Reading a nanobody interface, side chain by side chain

The target is 3-hydroxyacyl-CoA dehydrogenase type-2, or possibly one domain of it, with this sequence: MIRLSAEEMMNNEPDEGGERGVIINTASVAAFEGQIGQVAYSASKGAVVGMTLPIARDLARHGIRVNTVAPGLFLTPLLEGLPEKVQNALAKSVPFPNRLGDPSDYAHMVAAIIENPMMNGEVVRIDGAIRMQP

The binder is a 118-residue nanobody, which starts out as: QVQLVESGGGLVRPGGSLRLSCAASGSISSIVYDGWYRQAPGKQRELVARIFITGRIKYADSVKGRFTISRDNAKNAVYLQMNSLKPEDTAVYYCNALIYNYVPQSYWGQGTQVTVSS

The site is mostly helical. It runs from target Pro103 to Glu115 and mixes a nonpolar face (Ala107, Val110, Ala111 and Ile114) with more polar residues such as Ser104, His108 and Glu115. All three of the nanobody's binding loops, CDR1, CDR2 and CDR3, meet this stretch, and CDR3 also reaches target Thr76 and Pro77. Residues are numbered sequentially along each chain, not by an antibody scheme.

Every structure and outcome here comes from computation, not from measurement. A script picks the changes, and each mutant is built on and compared with the best design so far, the incumbent.

The first mutant is Ser29Leu in CDR1, where the binder's serine rests against target Pro103. In silico it comes out about level with the incumbent, so the serine stays. Leucine meets the same proline, while neighbouring binder Ser30 loses its contact with target Ser104. The larger side chain finds no new partner, which may be why it brings no clear benefit.

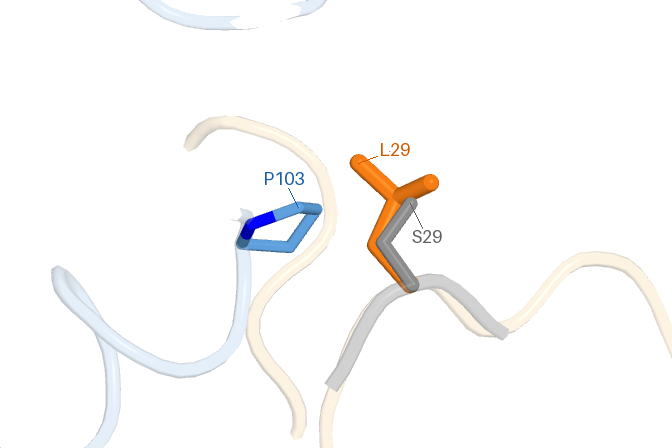
Ser29Leu beside target Pro103, with the old side chain in gray, the new one in orange and the target in blue. In every panel, a dashed line is a polar contact in that particular model; a bond that most other predictions lack is treated as absent in the text.

One position along, Ser30Ala removes the hydroxyl from a binder serine that touches target Pro103 and Ser104. This mutant outperforms the starting design in silico and becomes the incumbent. Alanine keeps only the Pro103 contact, so the contacts alone do not explain the gain. One possibility is that a plain methyl group suits the nonpolar proline ring better than a hydroxyl that must give up water to sit there.

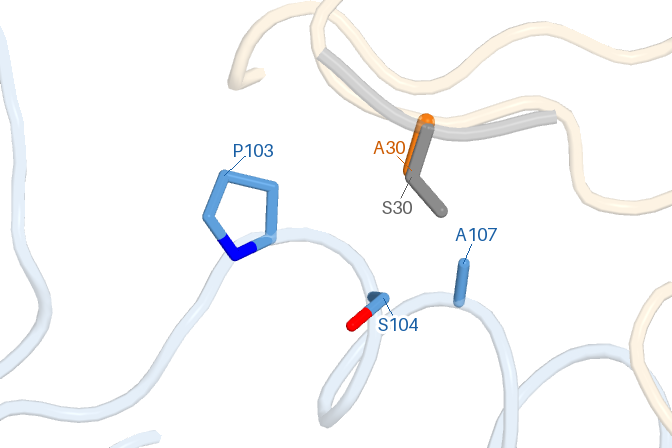
Ser30Ala with target Pro103, Ser104 and Ala107.

With Ala30 in place, Leu98Ile alters a CDR3 leucine that just grazes target Val110 and Ile114. It underperforms in silico and is dropped. Isoleucine holds no consistent contact with the target. The two side chains are the same size, but isoleucine branches closer to the backbone, and that shape probably makes these nonpolar neighbours harder to reach.

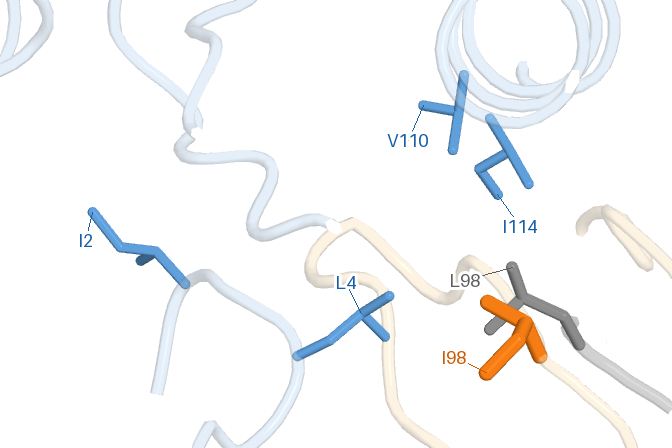
Leu98Ile with target Ile2, Leu4, Val110 and Ile114.

In CDR2, Thr54Leu replaces a threonine that lies against target His108 and Glu115 and forms a hydrogen bond with the glutamate. The result underperforms the incumbent in silico. Leucine retains His108 but loses Glu115, having no hydroxyl to offer its carboxylate. Binder Arg56 gains a salt bridge to that glutamate, apparently too little to make up for the missing threonine.

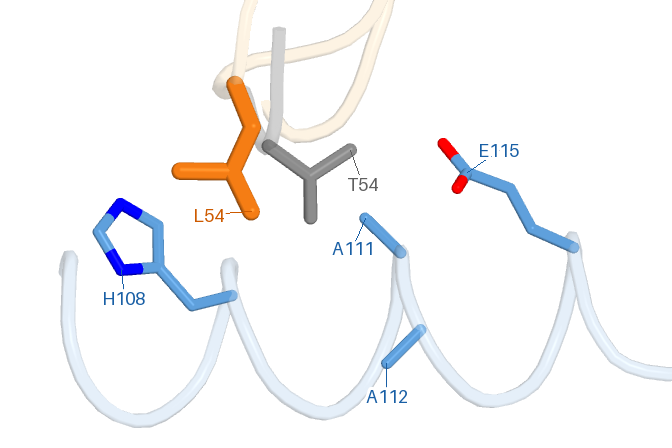
Thr54Leu among target His108, Ala111, Ala112 and Glu115.

Tyr33Arg puts a positive charge in CDR1, where the binder's tyrosine leans on target Ile114. In silico, the mutant underperforms. Arginine settles on no target residue, so the contact is lost without replacement. An aromatic ring gives isoleucine a broad nonpolar surface, and a flexible chain with a charged tip is likely a poor substitute.

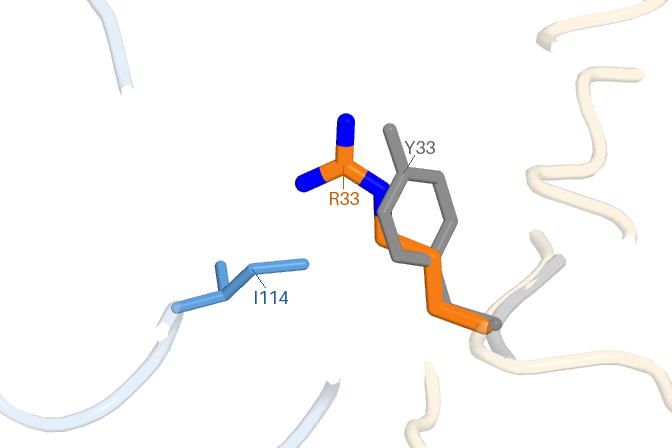
Tyr33Arg next to target Ile114.

Arg56Lys exchanges one basic residue for another at a CDR2 position that touches target Glu115. The mutant roughly ties with the incumbent in silico, and arginine is retained. Lysine contacts the same glutamate, which suggests that either long, positively charged side chain can serve beside this acidic residue.

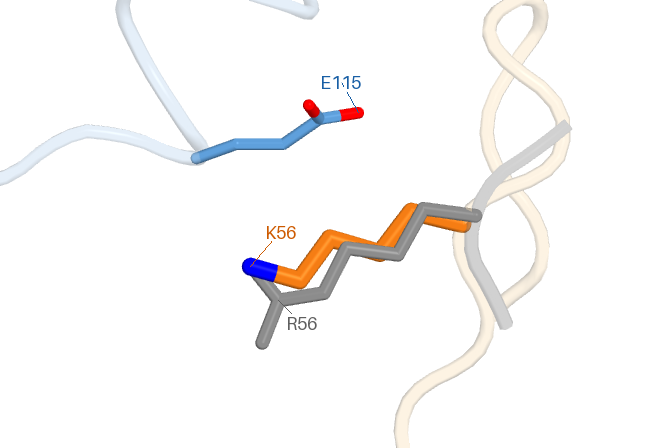
Arg56Lys next to target Glu115.

Thr54Val returns to the binder threonine that contacts target His108 and hydrogen-bonds to Glu115. This change underperforms in silico by a wide margin. Like leucine, valine keeps His108 and loses Glu115. Valine is nearly the same shape as threonine, with a methyl in place of the hydroxyl, so the comparison points to the hydrogen bond as the valuable feature. The Arg56 salt bridge seen with leucine does not appear here, which might account for the steeper drop.

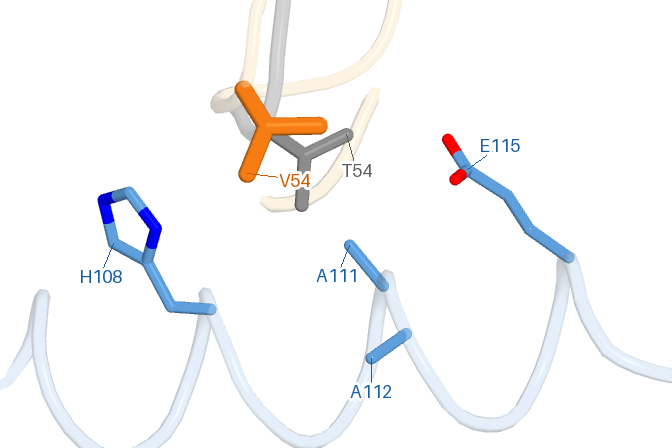
Thr54Val among target His108, Ala111, Ala112 and Glu115.

Next, Tyr33Glu tries a negative charge in place of the CDR1 ring that meets target Ile114. The mutant heavily underperforms the incumbent in silico. Glutamate makes only glancing contact with the isoleucine. Since both signs of charge have now fared poorly here, the likely trouble is trading a ring for a charged group beside a hydrophobic target residue.

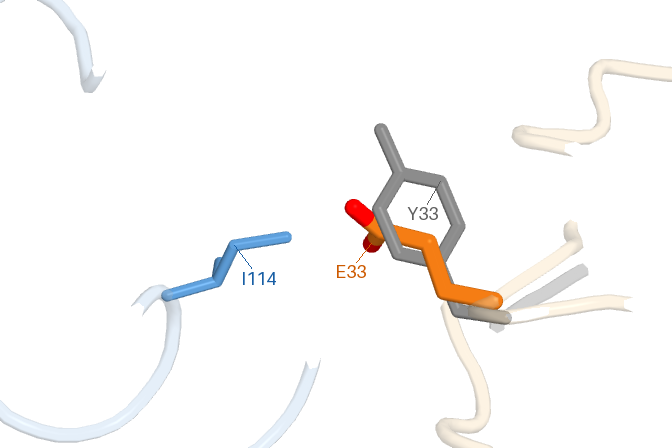
Tyr33Glu next to target Ile114.

Arg56Tyr swaps the CDR2 arginine beside target Glu115 for a neutral aromatic residue. It underperforms in silico, and arginine stays. Tyrosine still touches the glutamate, so contact alone seems insufficient. Taken with the tolerated lysine, the result suggests that positive charge is what this position contributes.

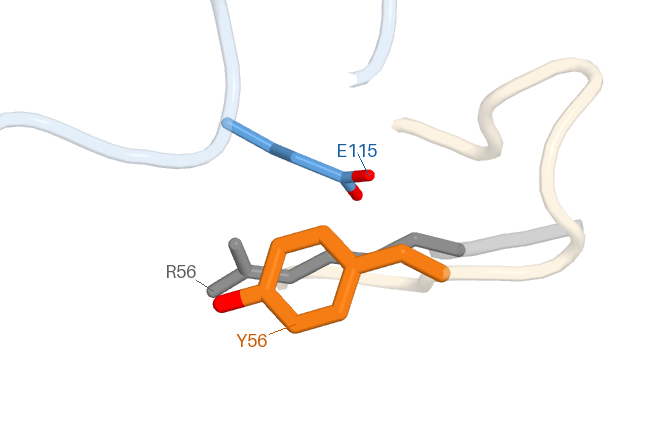
Arg56Tyr next to target Glu115.

Val32Ile adds a carbon to the CDR1 valine nestled among target Ala107, Val110 and Ala111. In silico there is little to separate mutant from incumbent, and valine is kept. Isoleucine touches the same residues. This nonpolar patch appears to have room for a slightly larger side chain, though valine may already cover the useful surface.

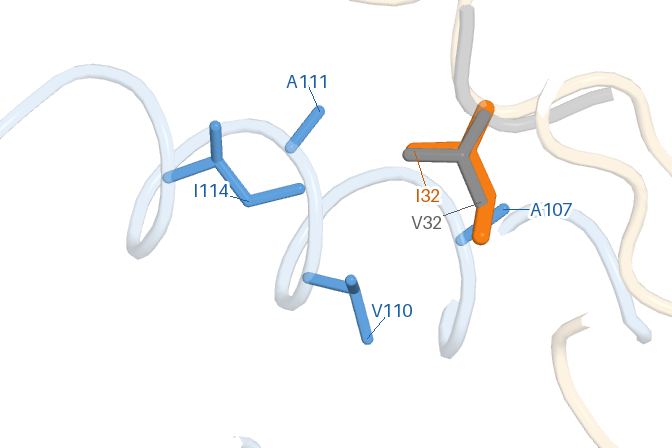
Val32Ile with target Ala107, Val110, Ala111 and Ile114.

Tyr33Trp offers a larger aromatic side chain where the binder's tyrosine rests on target Ile114. The tryptophan mutant underperforms in silico. Despite its size, the new ring only brushes the isoleucine. Arginine, glutamate and tryptophan all weaken or lose this contact, so avoiding charge is not the whole story: the particular fit of tyrosine probably matters too.

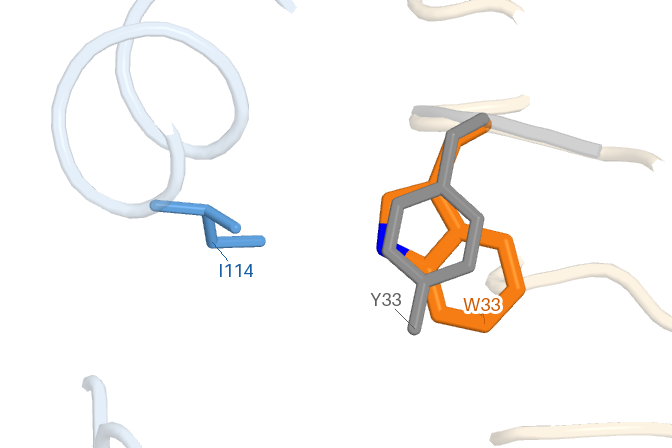
Tyr33Trp next to target Ile114.

In CDR3, Tyr100Leu replaces a ring that lies against target Pro103 and Tyr106. Performance in silico is about unchanged, so the change is not carried forward. Leucine keeps both partners and adds target Ala107. Elsewhere, binder Val103 reaches target Thr26 and binder Pro104 reaches target Val110, but binder Tyr102 loses target Thr76, and binder Asp61 comes close to the like-charged target Glu16. These gains and costs may roughly cancel.

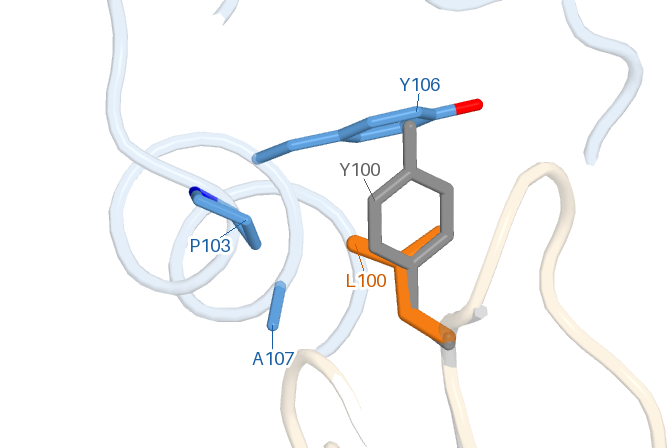
Tyr100Leu with target Pro103, Tyr106 and Ala107.

Ile53Phe introduces an aromatic ring in CDR2, where isoleucine sits against target Ser104 and Ala107. In silico this mutant underperforms severely. The prediction yields no reliable placement of the binder on the target, so there are no new contacts to interpret. A rigid ring may be too bulky this close to the helix, but that remains a guess.

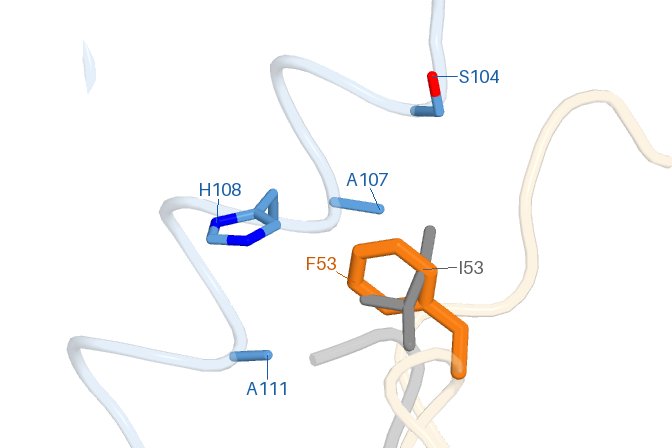
Ile53Phe with target Ser104, Ala107, His108 and Ala111.

Next door, Phe52Trp enlarges a binder ring that spans target Ala111, Ile114 and Glu115. The mutant greatly underperforms the incumbent in silico. Tryptophan keeps those partners and even forms a hydrogen bond to Glu115, while binder Arg56 gains a salt bridge to it. However, binder Thr54 loses both its contact and its hydrogen bond with Glu115, and binder Tyr33 comes off Ile114. The larger ring seems to disrupt the very interactions that earlier mutants marked as valuable.

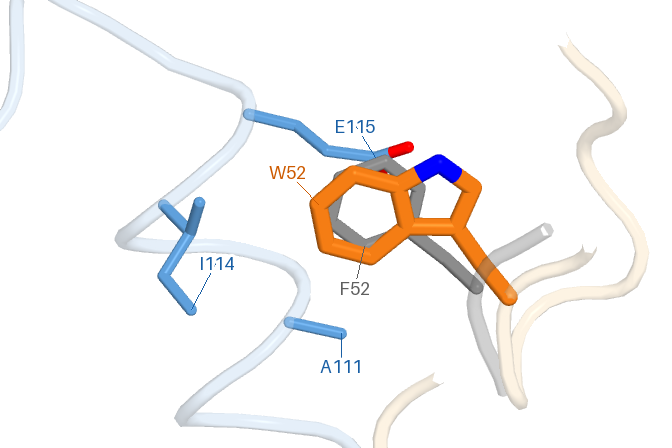
Phe52Trp with target Ala111, Ile114 and Glu115.

Pro104Leu changes a CDR3 proline whose partner is target Tyr106. It outperforms the incumbent in silico and is carried forward alongside Ala30. Leucine holds on to Tyr106 and also reaches target Val110 on the helix, Ile24 in a strand and Ile2 in a loop. The likely benefit is that a longer nonpolar side chain covers a hydrophobic cluster that proline meets only at its edge. Releasing proline's backbone constraint could help as well.

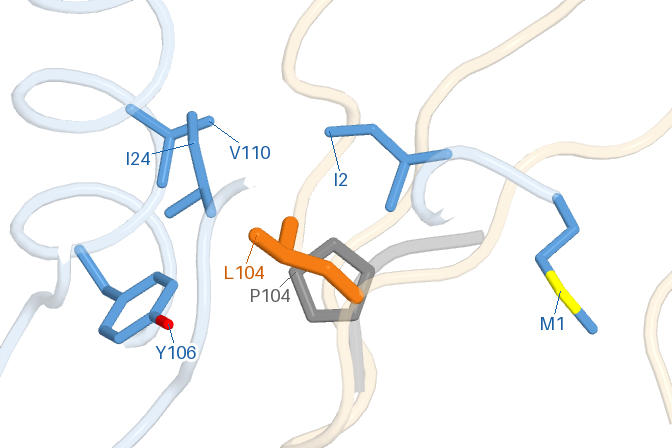
Pro104Leu with target Met1, Ile2, Ile24, Tyr106 and Val110.

On this new background, Tyr107Phe takes the hydroxyl off a binder CDR3 tyrosine that has no lasting contact with the target. The two designs are about even in silico, and tyrosine remains. Phenylalanine does not engage the target either, so the change probably leaves the interface much as it was.

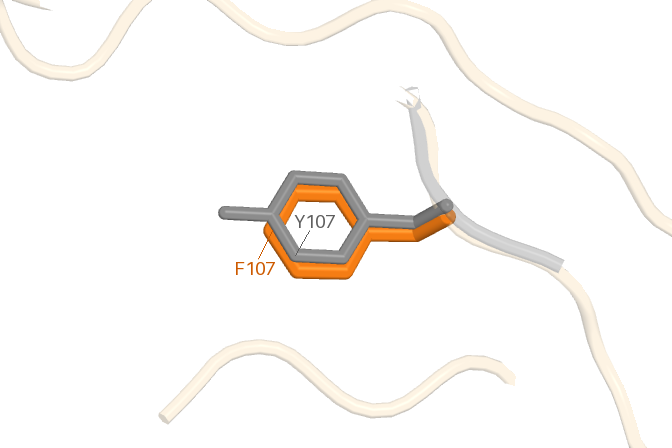
Tyr107Phe on the binder, with no target residue near enough to be drawn.

Ser106Asp adds a negative charge at a CDR3 serine that lightly skims target Ile2. In silico it performs on a par with the incumbent and is not adopted. Aspartate has no persistent target partner, which suggests that the serine's faint contact contributes little.

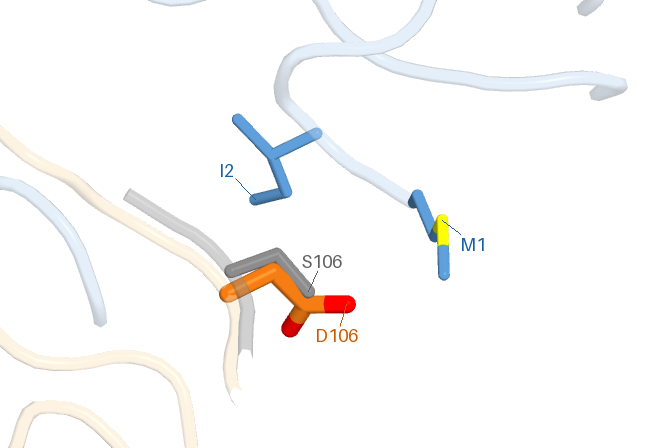
Ser106Asp near target Met1 and Ile2.

The best design overall is Ser30Ala/Pro104Leu, which far outperforms the starting nanobody in silico, although its modelled interface is only moderately confident. Its sequence is: QVQLVESGGGLVRPGGSLRLSCAASGSISAIVYDGWYRQAPGKQRELVARIFITGRIKYADSVKGRFTISRDNAKNAVYLQMNSLKPEDTAVYYCNALIYNYVLQSYWGQGTQVTVSS

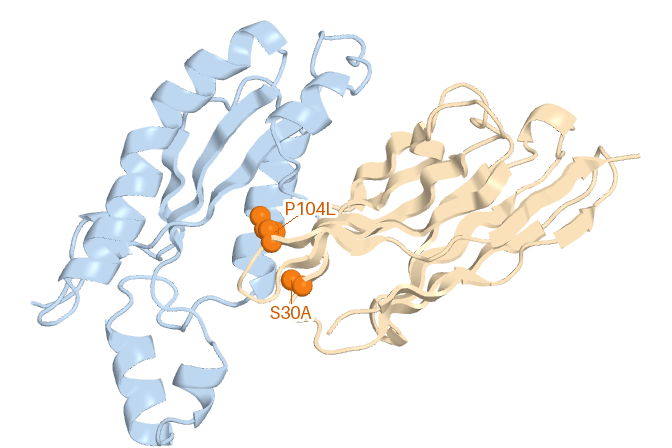
The whole final complex, with the target in pale blue, the binder in pale orange and the Ser30Ala/Pro104Leu side chains as orange spheres.

The predictions favor a binder that covers the target's nonpolar helical face with closely fitted side chains. That means valine or isoleucine at binder position 32 against target Ala107, Val110 and Ala111, tyrosine at 33 against target Ile114, and phenylalanine at 52 and isoleucine at 53 along the helix. Leucine at binder position 104 extends this coverage to target Ile2, Ile24, Tyr106 and Val110, and leucine is preferred to isoleucine at 98, where it also touches Ile2 in the final design. Around target Pro103, alanine is favored over serine at binder position 30, while 29 and 100 tolerate leucine. Binder Tyr102 links that proline with target Thr76 and Pro77, though no mutant tests it.

At target Glu115, the predictions favor polar partners: a threonine hydroxyl at binder position 54 for the hydrogen bond, and arginine or lysine at 56 for the charge. They argue against nonpolar replacements at 54, tyrosine at 56, a charge at 33 and bulkier aromatic residues at 33, 52 or 53. For predicted binding, added bulk looks most useful where it reaches uncovered hydrophobic surface without displacing the contacts already in place.